# Designing a nanobody against protease inhibitor Inh from Hasllibacter halocynthiae

Target sequence: MTRAPALLLVLLAALPAAAQQSLTPDEFLDRLAPGSAIFAYPGDGDFIGAEEFLSRERSIYAHHDGTCAVGFLSVEGPQLCFDYPDLAPGQTRHCWWPFEDGGALFVRSVDDPSHVQEVTPSDVPVACEGRPTA

Starting nanobody, numbered sequentially along the chain: QVQLQESGGGLVQAGGSLRLSCAASGTTSGIVSTGWYRQAPGKEREFVATIIITGRTYYADSVKGRFTISRDNAKNTVYLQMNSLKPEDTAVYYCAVVHLAFPPRKYWGQGTQVTVSS

All structures and binding outcomes here are computer predictions, with nothing measured experimentally.

## Round 1

Engineered into the starting design, G30L, Y58E and P104K are predicted to loosen binding sharply. The variant has no reliable pose. Originally, binder Gly30 grazes target Val124, Tyr58 lies against Asp44, Gly45 and Glu118, and Pro104 meets Phe47, Ala62 and His63. A glutamate among acids and a lysine on a largely nonpolar patch are both plausible liabilities.

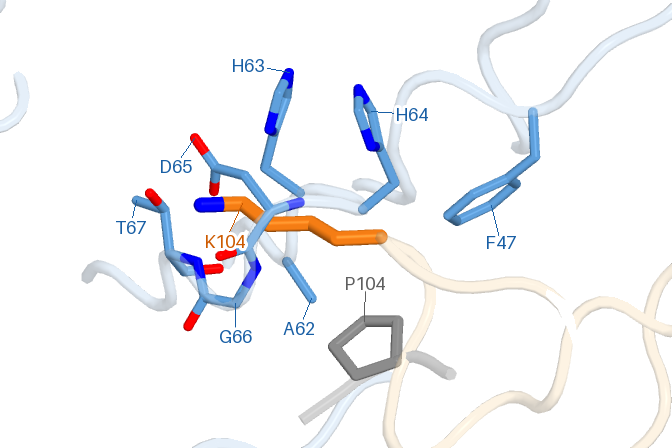
P104K, overlaid on the earlier pose near target Phe47, Ala62 and His63, with the old side chain gray, the new one orange and target residues blue. Dashes in these pictures mark polar contacts in a single prediction; some don't hold up in repeat predictions, and the text doesn't count them.

## Round 2

Owing to R56H, V98I and F102H, the modelled complex weakens. Binder position 56 loses its salt bridge to target Glu118, while Ile98 keeps valine's contact with target Phe47. His102 rests on Ala127 instead of Cys68, Cys128 and Glu129. Binder Lys106 also loses its salt bridge to Asp46, so weaker charge pairing may contribute.

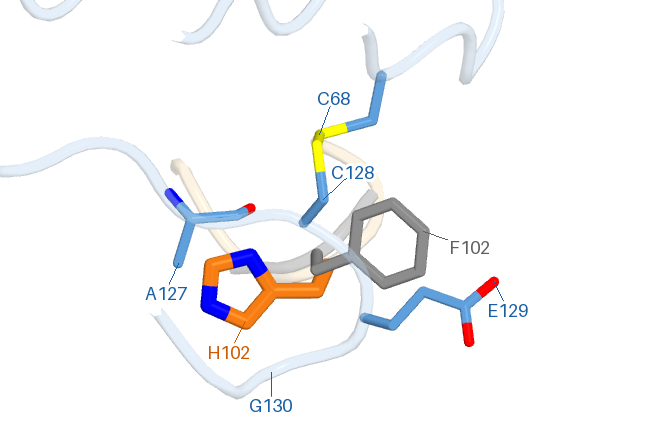
F102H near target Cys68, Ala127, Cys128 and Glu129.

## Round 3

In the presence of R56N, Y58F and F102W, predicted binding appears greatly diminished. No dependable pose emerges. Asn56 lacks the charge, and Phe58 the hydroxyl, that their predecessors offer target Glu118, while Trp102 adds bulk near the target cysteines. Their individual effects can't be separated.

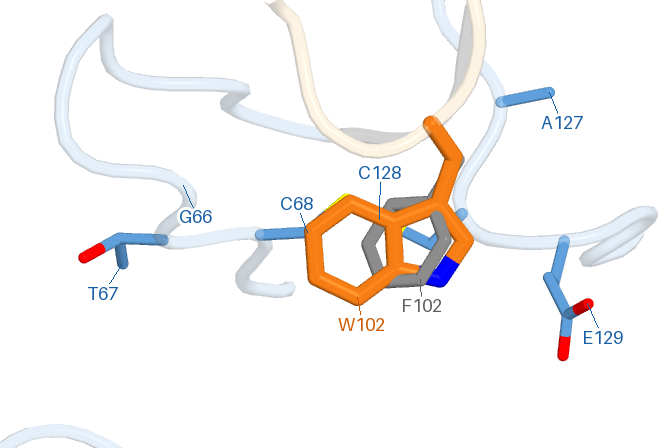
F102W near target Cys68, Cys128 and Glu129.

## Round 4

Computed ranking of L100Y with P104F places the pair below the incumbent. Tyr100 hydrogen-bonds to the target backbone from Pro125 to Ala127 but gives up leucine's contacts with Phe47 and Ala50. Phe104 keeps target Phe47 and Ala62 and loses His63. The new hydrogen bonds apparently fail to repay the lost packing.

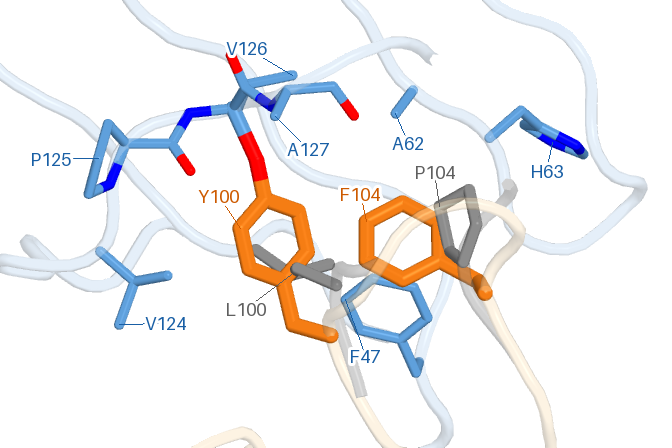
L100Y and P104F with target Phe47, Ala62 and the Val124 to Ala127 stretch.

## Round 5

The model says P104V strengthens the interface, and it is carried forward. In CDR3, Val104 keeps proline's contacts with target Phe47 and Ala62 and trades His63 for His64. Elsewhere, binder Tyr58 gains Pro42 and Leu100 loses target Phe47. A compact, branched hydrophobe seems to suit this patch, although freeing the backbone from proline could also help.

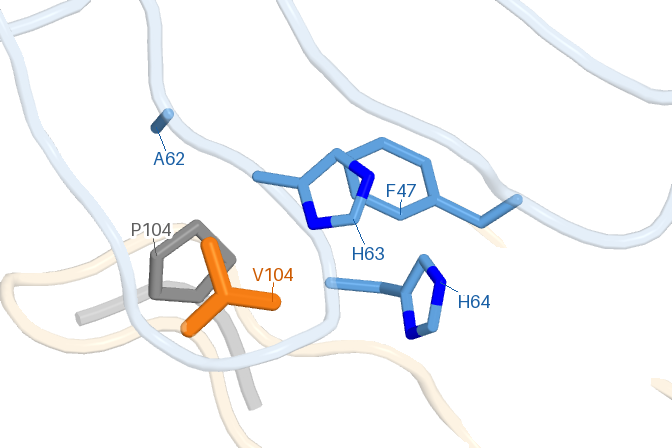
P104V beside target Phe47, Ala62, His63 and His64.

## Round 6

Engineered into the incumbent, T54D is predicted to preserve binding. This CDR2 residue touches target Thr120 before and after, and binder Leu100 regains target Phe47. The added charge finds no salt-bridge partner, and the incumbent keeps Thr54.

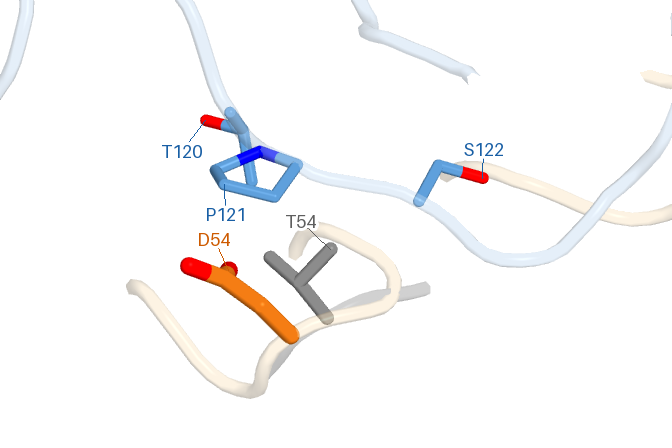
T54D beside target Thr120, Pro121 and Ser122.

## Round 7

Owing to T50S, P103T and V104T, the predicted complex weakens substantially. Ser50 retains the hydrogen bond to the target's Asp44 backbone. Thr103 loses proline's contact with Gly66, however, and Thr104 leaves target Phe47 and Ala62, only skimming His64 to Gly66. Binder Val32 and Phe102 lose packing too. Threonine is shaped much like valine, so its polarity may be the trouble at 104, though this isn't tested alone.

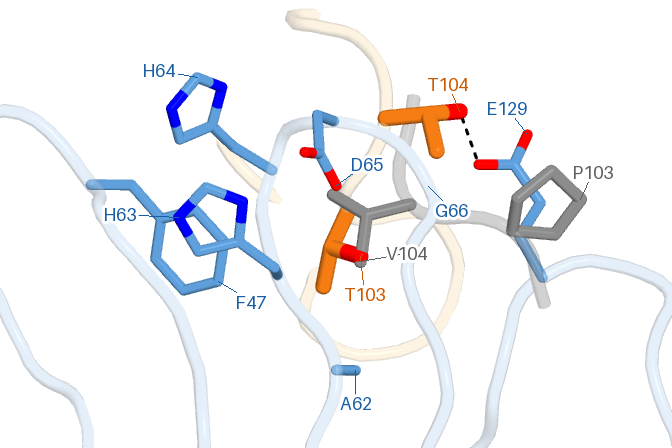
V104T and P103T near target Phe47, Ala62, His64 and Gly66.

## Round 8

In the presence of T54Y, L100M and V104L, modelled binding appears diminished. Tyr54 leaves target Thr120 for Pro121 and Ser122 and hydrogen-bonds to Asp123. Met100 keeps Ala50 and Val124 and adds Val126, while Leu104 holds target Phe47 and Ala62 but drops His64. These contacts don't clearly explain the decline.

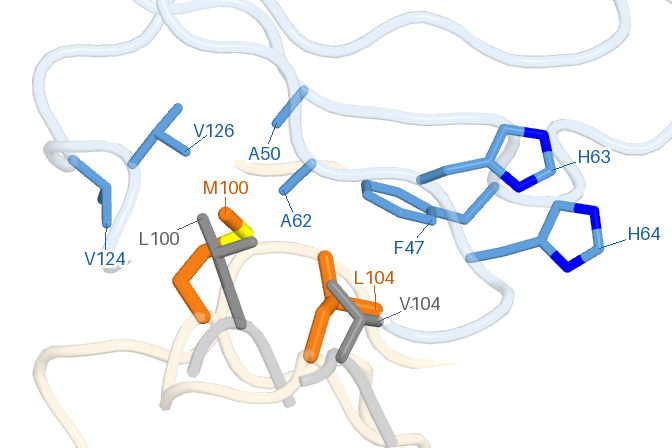
L100M and V104L with target Phe47, Ala50, Ala62, Val124 and Val126.

## Round 9

Computed ranking of I53V, Y58S and V104L places the variant far below the incumbent. It has no trustworthy pose. In the incumbent, Ile53 only brushes target Ser122 and Val124, whereas Tyr58 covers Pro42, Asp44, Gly45 and Glu118. Serine can't span that surface, but the other substitutions may be responsible too.

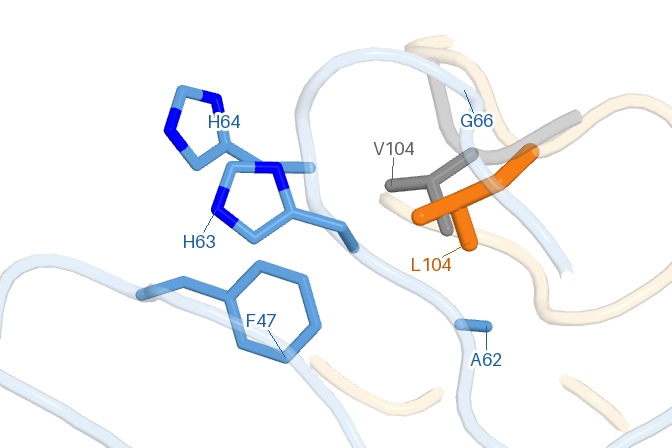
V104L near target Phe47, Ala62 and His64.

## Round 10

The model says I52S with V104L severely weakens the interface. Again the pose is unresolved. Serine removes the hydrophobic side chain that rests on target Thr120. Since Leu104 still allows a pose in round 8, suspicion falls on Ser52 or on the combination.

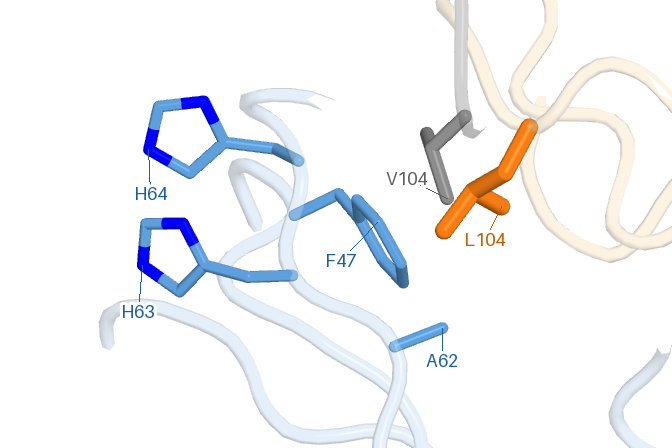
V104L with target Phe47, Ala62, His63 and His64.

## Round 11

Engineered into the incumbent, I53G, R56K and F102P are predicted to tighten binding, and all are kept. Lys56 preserves the salt bridge to target Glu118 and adds packing on Thr120. Pro102 retains Cys128 and Glu129 while releasing Cys68. Gly53, like isoleucine, makes only glancing contact, but neighbouring binder Thr54 shifts from Thr120 to hydrogen-bond with the Pro121 backbone. Glycine may let CDR2 settle closer, though no substitution can be credited individually.

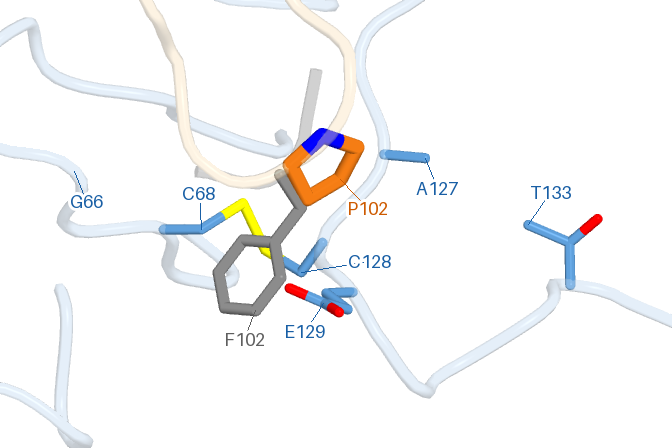
F102P near target Cys68, Cys128 and Glu129.

## Round 12

Owing to T54S and G55D, the modelled complex strengthens, making this the new incumbent. The contacts don't show why. Ser54 loses threonine's hydrogen bonds to target Pro121 and its packing on Pro121 and Ser122, and position 55 has no persistent contact before or after. An effect on the shape of the CDR2 turn is one possibility.

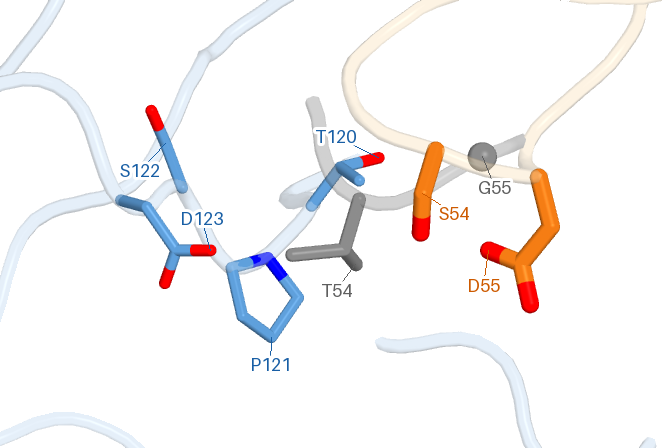
T54S and G55D near target Thr120 to Asp123.

## Round 13

In the presence of I52W, predicted binding appears sharply diminished. Trp52 keeps isoleucine's contacts with target Ile38, Gly45 and Thr120, adds Ala40, and hydrogen-bonds to the Gly45 backbone. Yet binder Pro103, over in CDR3, loses Gly66. The large ring may wedge the nanobody out of its preferred seating, so extra local contacts can mislead.

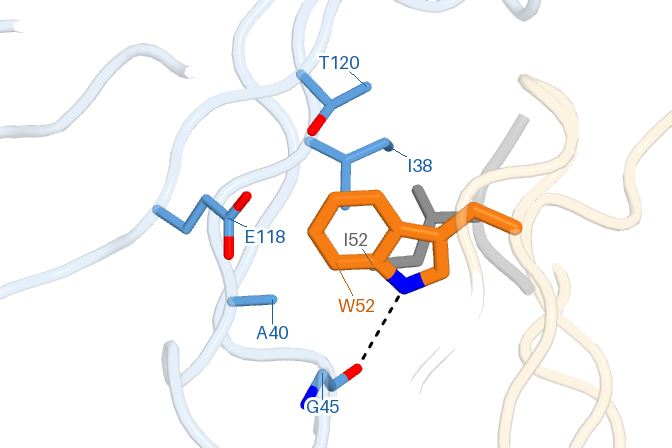
I52W among target Ile38, Ala40, Gly45 and Thr120.

## Round 14

Computed ranking of Y58N places it about level with the incumbent, so Tyr58 stays. Asn58 touches target Gly43 and Asp44, giving up Pro42, Gly45 and the hydrogen bond to Glu118. Binder Ile52 loses Thr120, while Ser54 gains backbone hydrogen bonding to Pro121, perhaps in compensation. Tyrosine looks dispensable here, which cautions against blaming its loss alone for rounds 1, 3 and 9.

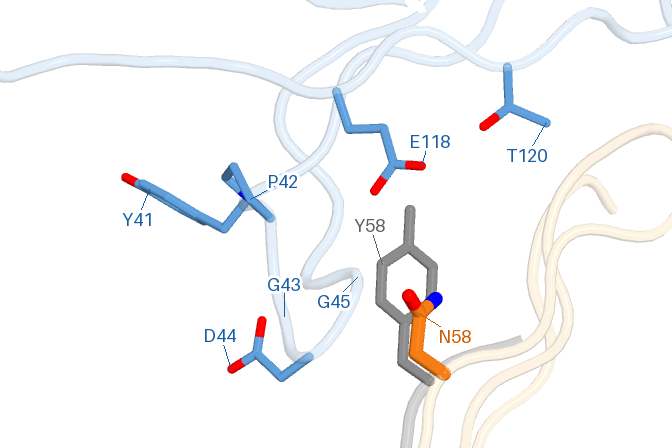
Y58N near target Pro42, Gly43, Asp44, Gly45 and Glu118.

## Round 15

The model says P102F leaves the interface about as strong as before, and Pro102 is retained. Phenylalanine recovers target Cys68 alongside Cys128 and Glu129 with no clear benefit. This suggests that the gain in round 11 comes mainly from the CDR2 substitutions.

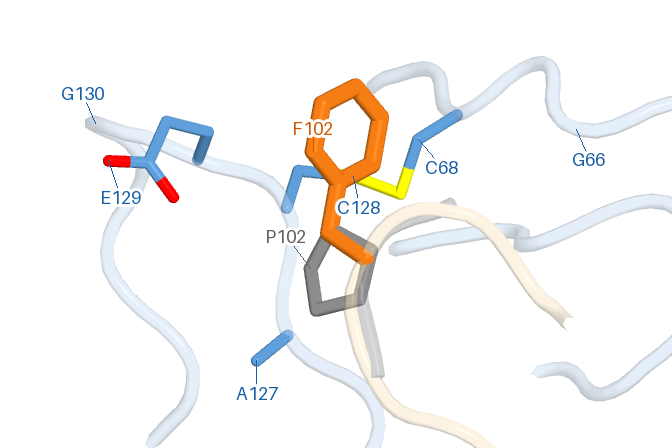
P102F beside target Cys68, Cys128 and Glu129.

## Round 16

Engineered into the incumbent, V32Y, V98M and P102M are predicted to loosen binding drastically. No convincing pose remains. In the incumbent, Val32 sits against target Ile38, Phe47 and Val124, Val98 against that same Phe47, and Pro102 against Cys128 and Glu129. Enlarging both valines may overcrowd the hydrophobic centre, although Met102 could contribute.

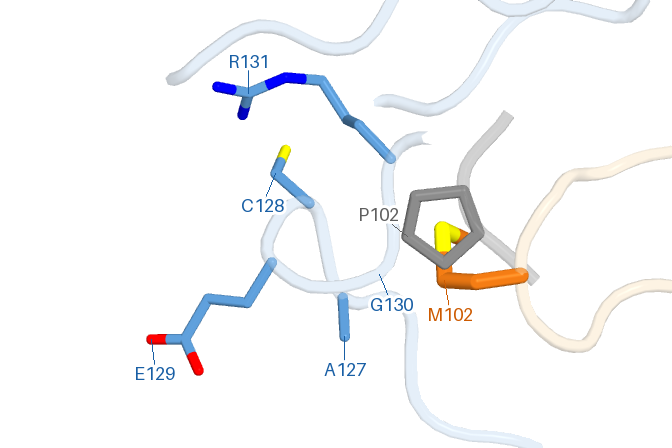
P102M near target Ala127 to Arg131.

## The final design and what the target wants

The best design is the round 12 variant, carrying I53G, T54S, G55D, R56K, F102P and P104V. Its interface is confidently modelled, and it is predicted to bind far better than the starting nanobody.

Final sequence: QVQLQESGGGLVQAGGSLRLSCAASGTTSGIVSTGWYRQAPGKEREFVATIIGSDKTYYADSVKGRFTISRDNAKNTVYLQMNSLKPEDTAVYYCAVVHLAPPVRKYWGQGTQVTVSS

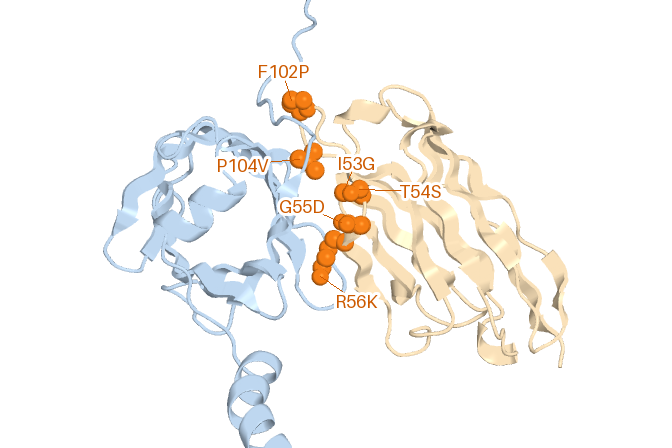
The whole final complex, with the target pale blue, the binder pale orange and side chains that differ from the start as orange spheres.

The predictions favor modest aliphatic side chains around target Phe47. Binder Val32, Val98, Leu100 and Val104 all pack on it, and together also reach Ile38, Ala50, Ala62, His63 and Val124. Valine at 104 is the only improvement isolated as a single substitution. Nearby, binder Pro103 rests on Gly66, and either proline or phenylalanine at 102 suits Cys128 and Glu129.

In CDR2, the predictions favor isoleucine at 52, against target Ile38, Gly45 and Thr120, and a positive charge at 56 to pair with Glu118. The target's Asp44 loop is held by the binder's framework Phe47, a hydrogen bond from Thr50, and position 58, where tyrosine or asparagine serves. Gly53, Ser54 and Asp55 come with the predicted gains despite little direct contact.

The clearest thing to avoid is tryptophan at 52. On weaker evidence from combined substitutions, the predictions also disfavor serine at 52, loss of the charge at 56, and polar or bulkier side chains around target Phe47, even when they bring new hydrogen bonds.